# Fitting an antibody to a charged helical surface

How does a binder grip a surface where acidic and basic side chains are interleaved with hydrophobic ones? Covering carbon is usually favorable, but taking water from a charge is costly unless a partner compensates. Our target, an HTH merR-type domain-containing protein from Rhizobiaceae, poses this problem to an antibody Fv.

Target sequence: MSLTTAFIAELIRAANETDKLSPYEISRLLDRSIDTIRDMRRQTGIAGSHRSRDVVIDLQVASARARGLSAAEIRDVLLDAADIIRTLKIVLDGKE

Starting binder: VH: QITLKESGPTLVKPTQTLTLTCTFSGFELYLLFRLISWIRQPPGKALEWLASIDVYGDKFYNPSLKSRLTVTKDTSKNQVVLTMTNMDPVDTATYYCARRDRGTFDYWGQGTLVTVSS VL: DIQMTQSPSSLSTSVGDRVTITCRASQDISNYLAWYQQKPGKAPKLLIYDADKLQSGVASRFSGSGSGTDFTFTISSLQPEDVATYFCQQRYTHPPTFGQGTKLEIK

Co-folded model of the target and the binder:
């Protein structure tokens, strides 16, 4: 199993179990998500949208403010991160 | 079966560097929240977390000891190595390797007593 | 860092007695607290996680409760093999920190 595939699964599991994660753990997930997205963007050449707010900024804000987010907000941001990473992975796998 | 085992010297002289190796088996480091960790316990005293390392190679250190600690891993050998510089008699303790999984330490090695003495 | 303070520091009771140990956090840690048992000369063993959840393979006489800053660990009926030191640990924030321990003995 690739690290990317394992991490997508970890994000989805965390989104379904947000009440079991501390704010510190939520921040670590989001920080790793940001790093993963940036690395995958470099590999694919896909930049963030110039016409809309970059999702990485939303993830950075959520990571910094995890203590103040509701379970629903945490779930949504984790699923958003998982979806973006999954989409980038499909592009990367297509280049092989 | 999940196992962790500490190995290294049991006697170290003051000012020397301690190097300990944790060899683990029975699980994989594919998950962000699964870390190999070092924890020590001076005789009759509380547990003190020292360092952890995750699958991505991110390292976490006790802030009070950070300048003296280095943790590294060799994934091909299922080994994690702790180095602690400038040992002093107050560093005499049992040193444990433990797995941290979603914030708790659920599997521990048997520990190794390290005595720092002239 | 979050300090964890246990009470009492030691306790001596009889087989069959109910045992209660407390742990106080220096700030609100929600339910992100674990309890460990450490027998003499052995590594700690995880008993309770998330304040009140029993780890797999742990006897049902052990339980935990509490949230926020005040937590309680209970042995419903003390057995001879429960002679040990018991520690709490918080996982709310970095770094993880442990209580100083409560040494439990039999009269």
């Amino acid at each position: 199993m690739s690290l990317t595939t394992a991490f997508i699964a970890e994000l989805i599991r965390a989104a379904n179990e947000t009440d079991k994660l501390s704010p510190y753990e939520i921040s670590r997930l989001l920080d790793r998500s940001i790093d993963t997205i940036r690395d995958m963007r470099r590999q694919t050449g896909i930049a963030g949208s110039h016409r809309s707010r970059d999702v990485v900024i939303d993830l950075q804000v959520a990571s910094a403010r995890a203590r103040g987010l509701s379970a629903a907000e945490i779930r949504d941001v984790l699923l958003d991160a998982a979806d973006i990473i999954r989409t980038l992975k499909i592009v990367l796998d297509g280049k092989e | 079966q999940i196992t962790l085992k500490e190995s290294g010297p049991t006697l170290v002289k003051p000012t020397q560097t301690l190097t300990l190796t944790c060899t683990f088996s029975g699980f994989e480091l594919y998950l962000l929240f699964r870390l190999i960790s070092w924890i020590r316990q001076p005789p009759g005293k509380a547990l003190e977390w020292l360092a952890s390392i995750d699958v991505y190679g991110d390292k976490f250190y006790n802030p009070s000891l950070k300048s003296r600690l280095t943790v590294t891993k060799d994934t091909s050998k299922n080994q994690v190595v702790l180095t602690m510089t400038n040992m002093d008699p107050v560093d005499t303790a049992t040193y444990y390797c433990a797995r941290r999984d979603r914030g708790t330490f659920d599997y521990w090695g048997q520990g190794t007593l390290v005595t720092v003495s002239s | 860092d979050i300090q964890m303070t246990q009470s009492p520091s030691s306790l001596s009771t009889s087989v069959g007695d109910r045992v209660t140990i407390t742990c106080r956090a220096s700030q609100d840690i929600s339910n992100y607290l674990a309890w460990y048992q450490q027998k003499p000369g052995k590594a700690p063993k995880l008993l309770i996680y998330d304040a009140d959840k029993l780890q797999s393979g742990v006897a049902s006489r052990f339980s935990g409760s509490g949230s926020g800053t005040d937590f309680t660990f209970t042995i419903s009926s003390l057995q001879p093999e429960d002679v040990a030191t018991y520690f709490c640990q918080q996982r709310y924030t970095h770094p993880p920190t442990f209580g100083q321990g409560t040494k439990l003995e039999i009269k």

All structures and binding changes here are computational predictions, not observations. H: and L: mark the binder's heavy and light chains, each numbered sequentially; unprefixed residues belong to the target. Each trial mutates the incumbent, the best design so far.

## The middle of the site and the light-chain flank

Trial 1 is H:Phe33Arg, replacing a ring that rests against Leu21, Glu25 and Leu29. The predicted verdict is a large loss. No reliable pose emerges, but a long cation plausibly fits poorly among these leucines and the nearby target arginines.

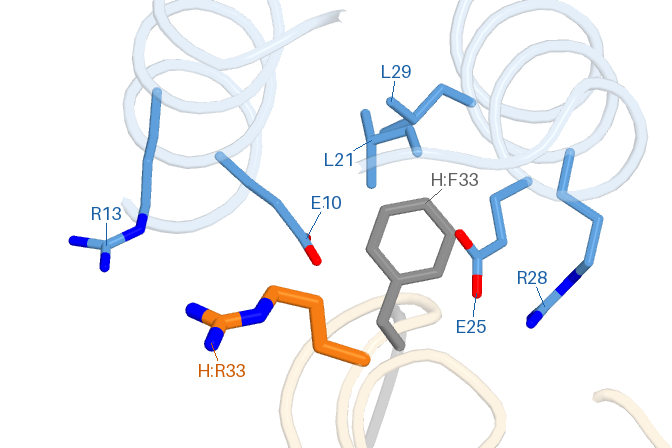
H:Phe33Arg overlaid on the earlier pose near Leu21, Glu25 and Leu29, with the old side chain gray, the new one orange and target residues blue. These views use one predicted model apiece and draw its polar contacts as dashes; the text follows the consensus of the predictions, so the two can differ.

Trial 2, L:Tyr32Phe, alters a residue that contacts Leu21 and Ser22 and hydrogen-bonds to the Leu21 backbone. The model says this greatly strengthens the interface, making it the incumbent. The hydrogen bond goes, but the ring now also meets Lys20, and H:Phe33 reaches Arg28. Perhaps the hydroxyl cost more to bury than its bond repaid.

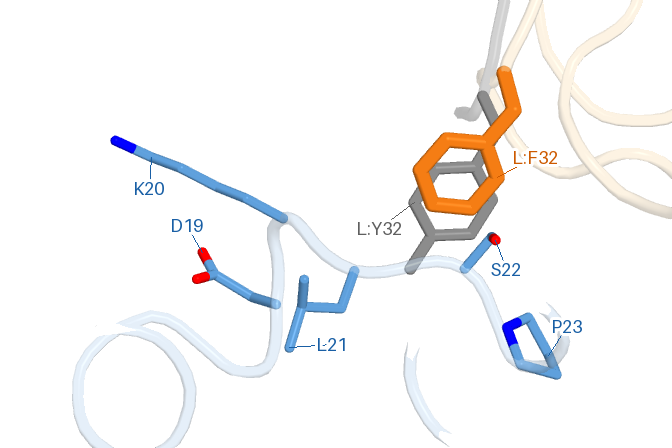
L:Tyr32Phe beside Lys20, Leu21 and Ser22.

Trial 3, L:Arg91Phe, replaces an arginine that pairs with Glu25 and hydrogen-bonds to the Lys20 backbone. According to the structural model, binding decreases sharply. Phenylalanine finds no lasting contact, probably because this spot calls for a positive hydrogen-bond donor.

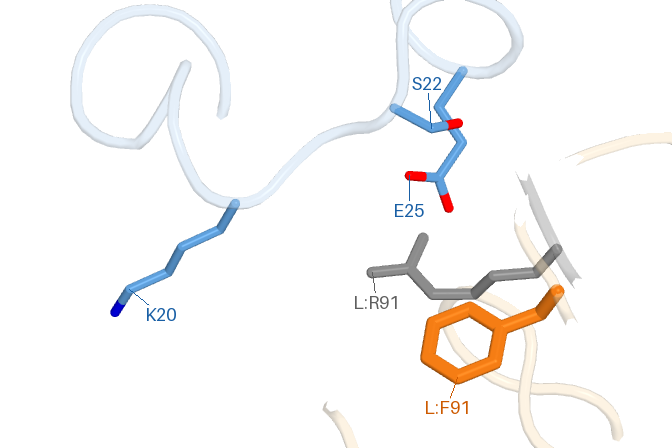
L:Arg91Phe with Lys20, Ser22 and Glu25.

## Around Arg28, Glu10 and Tyr24

Trial 4, H:Phe60Thr, shortens a side chain lying against Arg28. Predicted affinity falls far below the incumbent's, and the complex has no dependable pose. An aromatic face can cover much of an arginine, whereas threonine is probably too short.

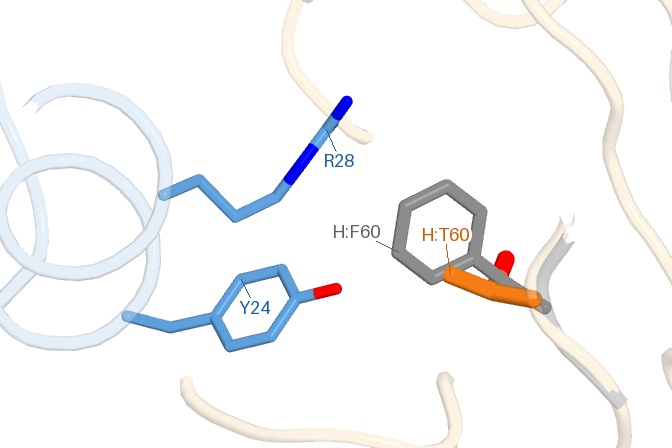
H:Phe60Thr overlaid on the earlier pose, with Tyr24 and Arg28.

Trial 5, H:Leu31Ser, changes a leucine that leans on Glu10. The computed verdict is a large loss. The binder cannot be placed with confidence, so we can only infer that nonpolar bulk matters here, even beside an acid.

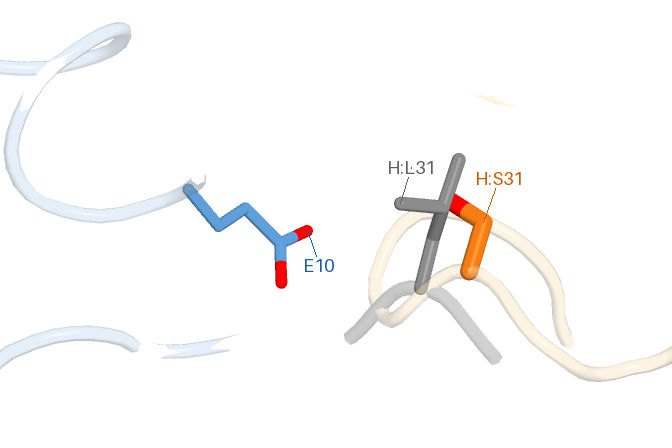
H:Leu31Ser overlaid on the earlier pose beside Glu10.

Trial 6, L:His94Glu, replaces a histidine touching Tyr24. The model says the interface strengthens, and the mutation is carried forward. Glutamate still touches Tyr24, while H:Phe33 loses Arg28. These contacts do not explain the gain, though an acid may suit the target's nearby basic residues.

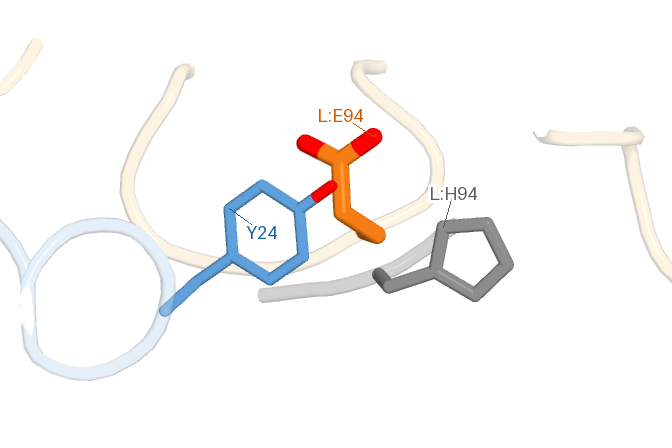
L:His94Glu beside Tyr24.

## The first loop of each chain

Trial 7, H:Leu29Asn, changes a residue with no steady hold on the target. According to the structural model, binding decreases greatly, leaving no trustworthy pose. The leucine may support the shape of CDR-H1 from within the antibody.

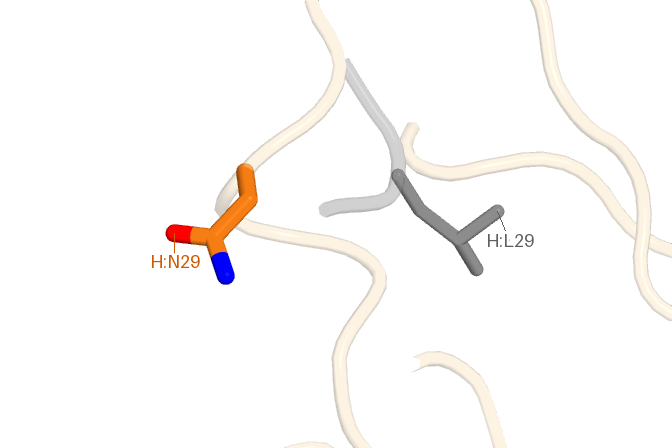
H:Leu29Asn overlaid on the earlier pose, with no target residue near enough to draw.

Trial 8, L:Phe32Asn, removes the ring covering Lys20, Leu21 and Ser22. Predicted affinity decreases relative to the incumbent. Asparagine only grazes Lys20. Taken with the tyrosine result, this suggests that the position suits a broad, wholly nonpolar side chain.

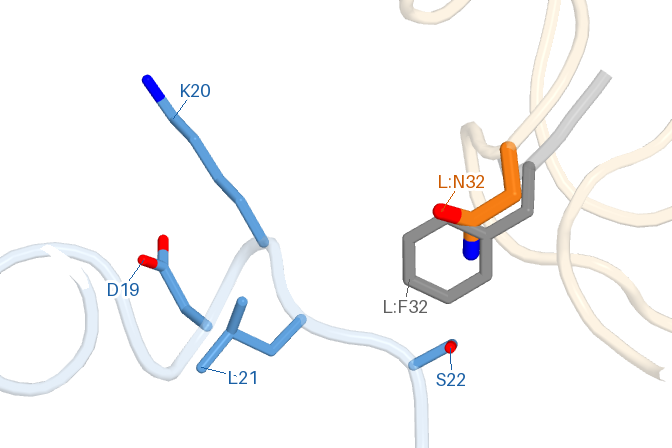
L:Phe32Asn with Lys20, Leu21 and Ser22.

Trial 9, H:Leu35Lys, replaces a leucine that just brushes Arg28. The predicted verdict is a large loss. No convincing pose results; repulsion from Arg28 or disturbed packing inside the binder could be responsible.

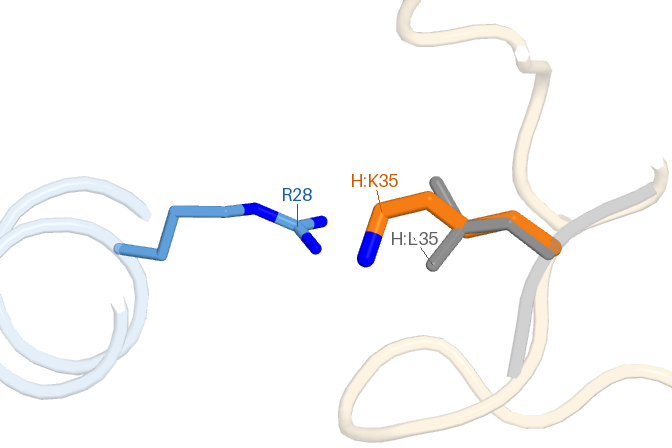
H:Leu35Lys overlaid on the earlier pose near Arg28.

## The patch around Leu3

Trial 10, H:Tyr30Ile, exchanges a ring contacting Ala6 for a branched side chain. The model says the interface strengthens, giving a new incumbent. Isoleucine meets both Leu3 and Ala6, and H:Phe33 gains a backbone hydrogen bond to Glu10. The compact hydrophobe may let the loop settle closer.

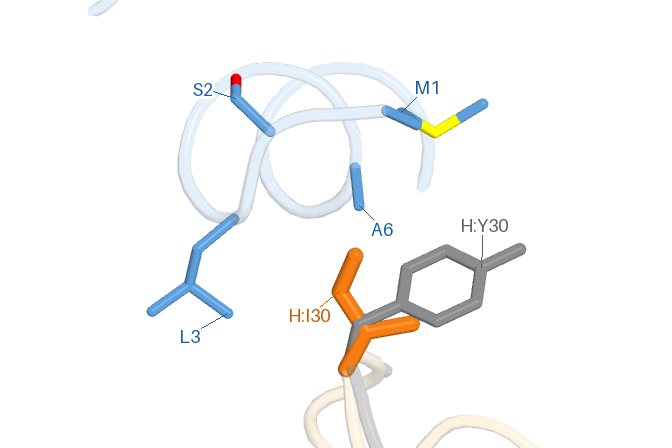
H:Tyr30Ile with Met1, Ser2, Leu3 and Ala6.

Trial 11, H:Tyr56Ile, makes the same exchange at a ring spanning Leu3 and Arg32. According to the structural model, binding decreases steeply. Isoleucine retains only Arg32, and H:Val55 also loses Leu3. The ring's reach seems important here: identical substitutions can behave oppositely in different surroundings.

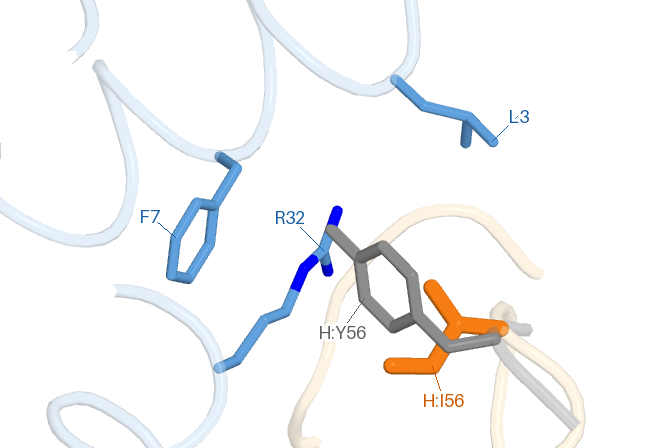
H:Tyr56Ile with Leu3, Phe7 and Arg32.

## CDR-H1 between Glu10 and Leu29

Trial 12, H:Leu31Ile, swaps the leucine against Glu10 for its isomer. Predicted affinity roughly matches that of the incumbent, which stays. Isoleucine keeps the contact, and H:Arg102 picks up Leu21. Branching apparently matters little here.

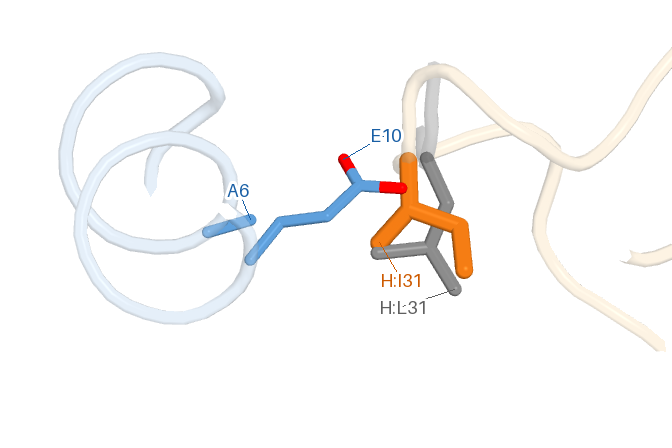
H:Leu31Ile beside Ala6 and Glu10.

Trial 13, H:Phe33Leu, replaces a residue now touching Glu25 and Leu29, with a backbone hydrogen bond to Glu10. The computed verdict is a gain, and this becomes the incumbent. Leucine preserves those interactions and adds Arg28, while H:Leu32 reaches Phe7. A smaller side chain probably seats the loop more snugly.

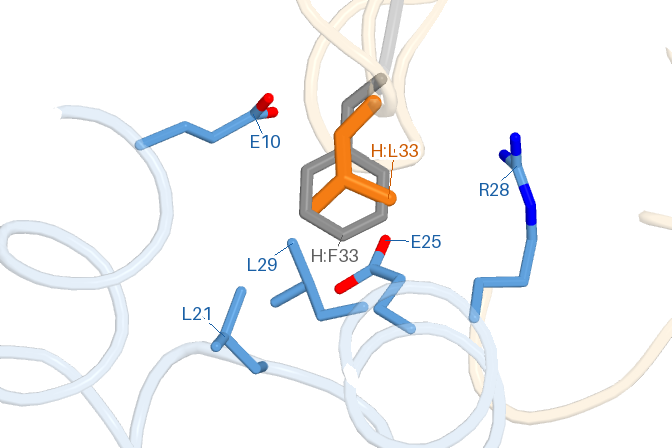
H:Phe33Leu among Glu10, Glu25, Arg28 and Leu29.

Trial 14 repeats H:Leu31Ser in this new background, where the leucine still leans on Glu10. The model says the interface weakens greatly. The binder adopts a different pose, with serine merely skimming Glu73, which suggests that bulk here helps hold the original arrangement.

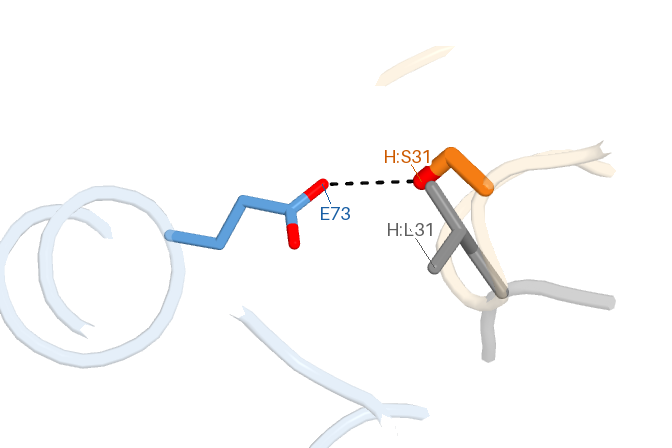
H:Leu31Ser near Glu73, with the earlier binder overlaid on the variant's pose.

Trial 15, H:Leu33Glu, puts an acid where leucine contacts Glu25, Arg28 and Leu29 and has a backbone bond to Glu10. According to the structural model, binding is essentially unaffected, so leucine stays. Glutamate keeps the backbone bond but trades the other contacts for a salt bridge to Arg13 and a place against the like-charged Glu10. H:Leu35 also settles on Arg28. The new interactions plausibly offset the repulsion and lost packing.

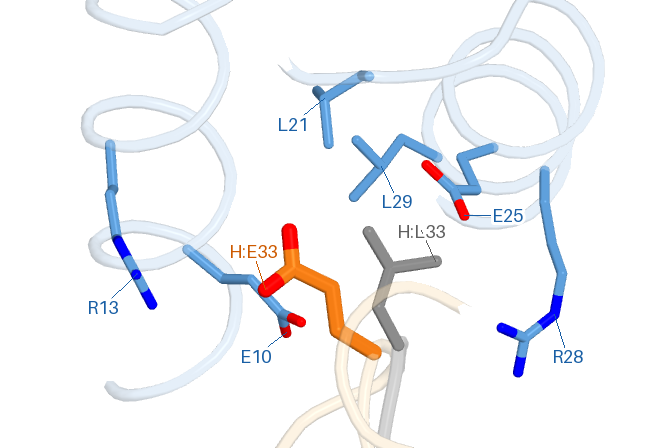
H:Leu33Glu with Glu10, Arg13, Glu25, Arg28 and Leu29.

Trial 16, H:Leu33His, replaces that same leucine against Glu25, Arg28 and Leu29. Predicted affinity decreases relative to the incumbent. Histidine touches only Glu10, keeping the backbone bond; H:Leu35 gains Arg28, but H:Ile30 loses Ala6. Histidine seems to surrender leucine's packing without glutamate's compensating salt bridge.

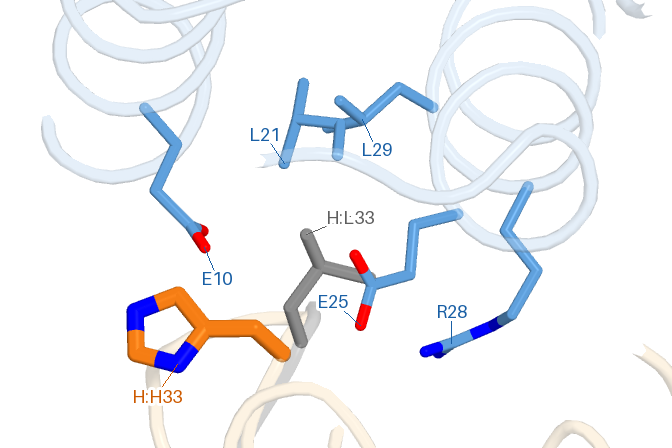
H:Leu33His with Glu10, Glu25, Arg28 and Leu29.

## The whole interface

The best design overall comes from trial 13 and carries H:Tyr30Ile, H:Phe33Leu, L:Tyr32Phe and L:His94Glu. It is predicted to bind far better than the start, with a confidently modelled interface.

Final binder: VH: QITLKESGPTLVKPTQTLTLTCTFSGFELILLLRLISWIRQPPGKALEWLASIDVYGDKFYNPSLKSRLTVTKDTSKNQVVLTMTNMDPVDTATYYCARRDRGTFDYWGQGTLVTVSS VL: DIQMTQSPSSLSTSVGDRVTITCRASQDISNFLAWYQQKPGKAPKLLIYDADKLQSGVASRFSGSGSGTDFTFTISSLQPEDVATYFCQQRYTEPPTFGQGTKLEIK

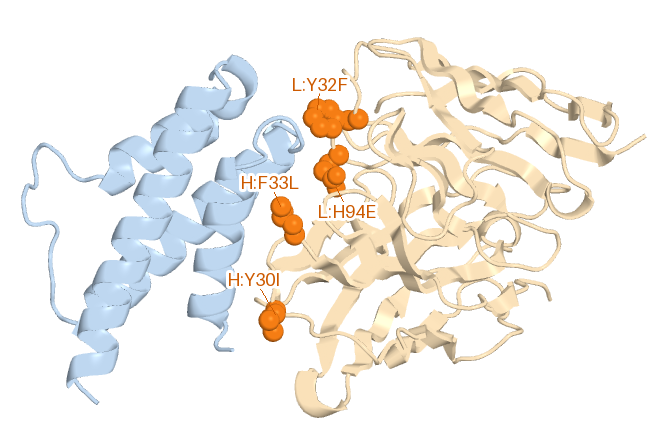
The final complex, with the target pale blue, the binder pale orange and side chains that differ from the start as orange spheres.

What does this target want? The predictions favor an aliphatic CDR-H1 laid across its helices: H:Ile30 on Leu3 and Ala6, leucine or isoleucine at H:31 against Glu10, and H:Leu32 and H:Leu33 against Arg28 and Leu29. Glutamate is a comparable alternative at H:33. Aromatic rings are favored at H:Tyr56 and H:Phe60, over the target's arginines, and at L:Phe32, over Lys20 to Ser22.

The favored charges mostly have partners. L:Arg91 pairs with Glu25, while H:Asp54, H:Asp58 and H:Arg102, all untested by mutation, pair with Arg28, Arg32 and Glu17 respectively. Glutamate is also preferred to histidine at L:94, for less evident reasons.

The predictions argue against arginine or histidine at H:33, lysine at H:35, small polar residues at H:31, H:60 or L:32, and removing the charge of L:Arg91. They also favor keeping H:Leu29, although it makes no steady contact with the target.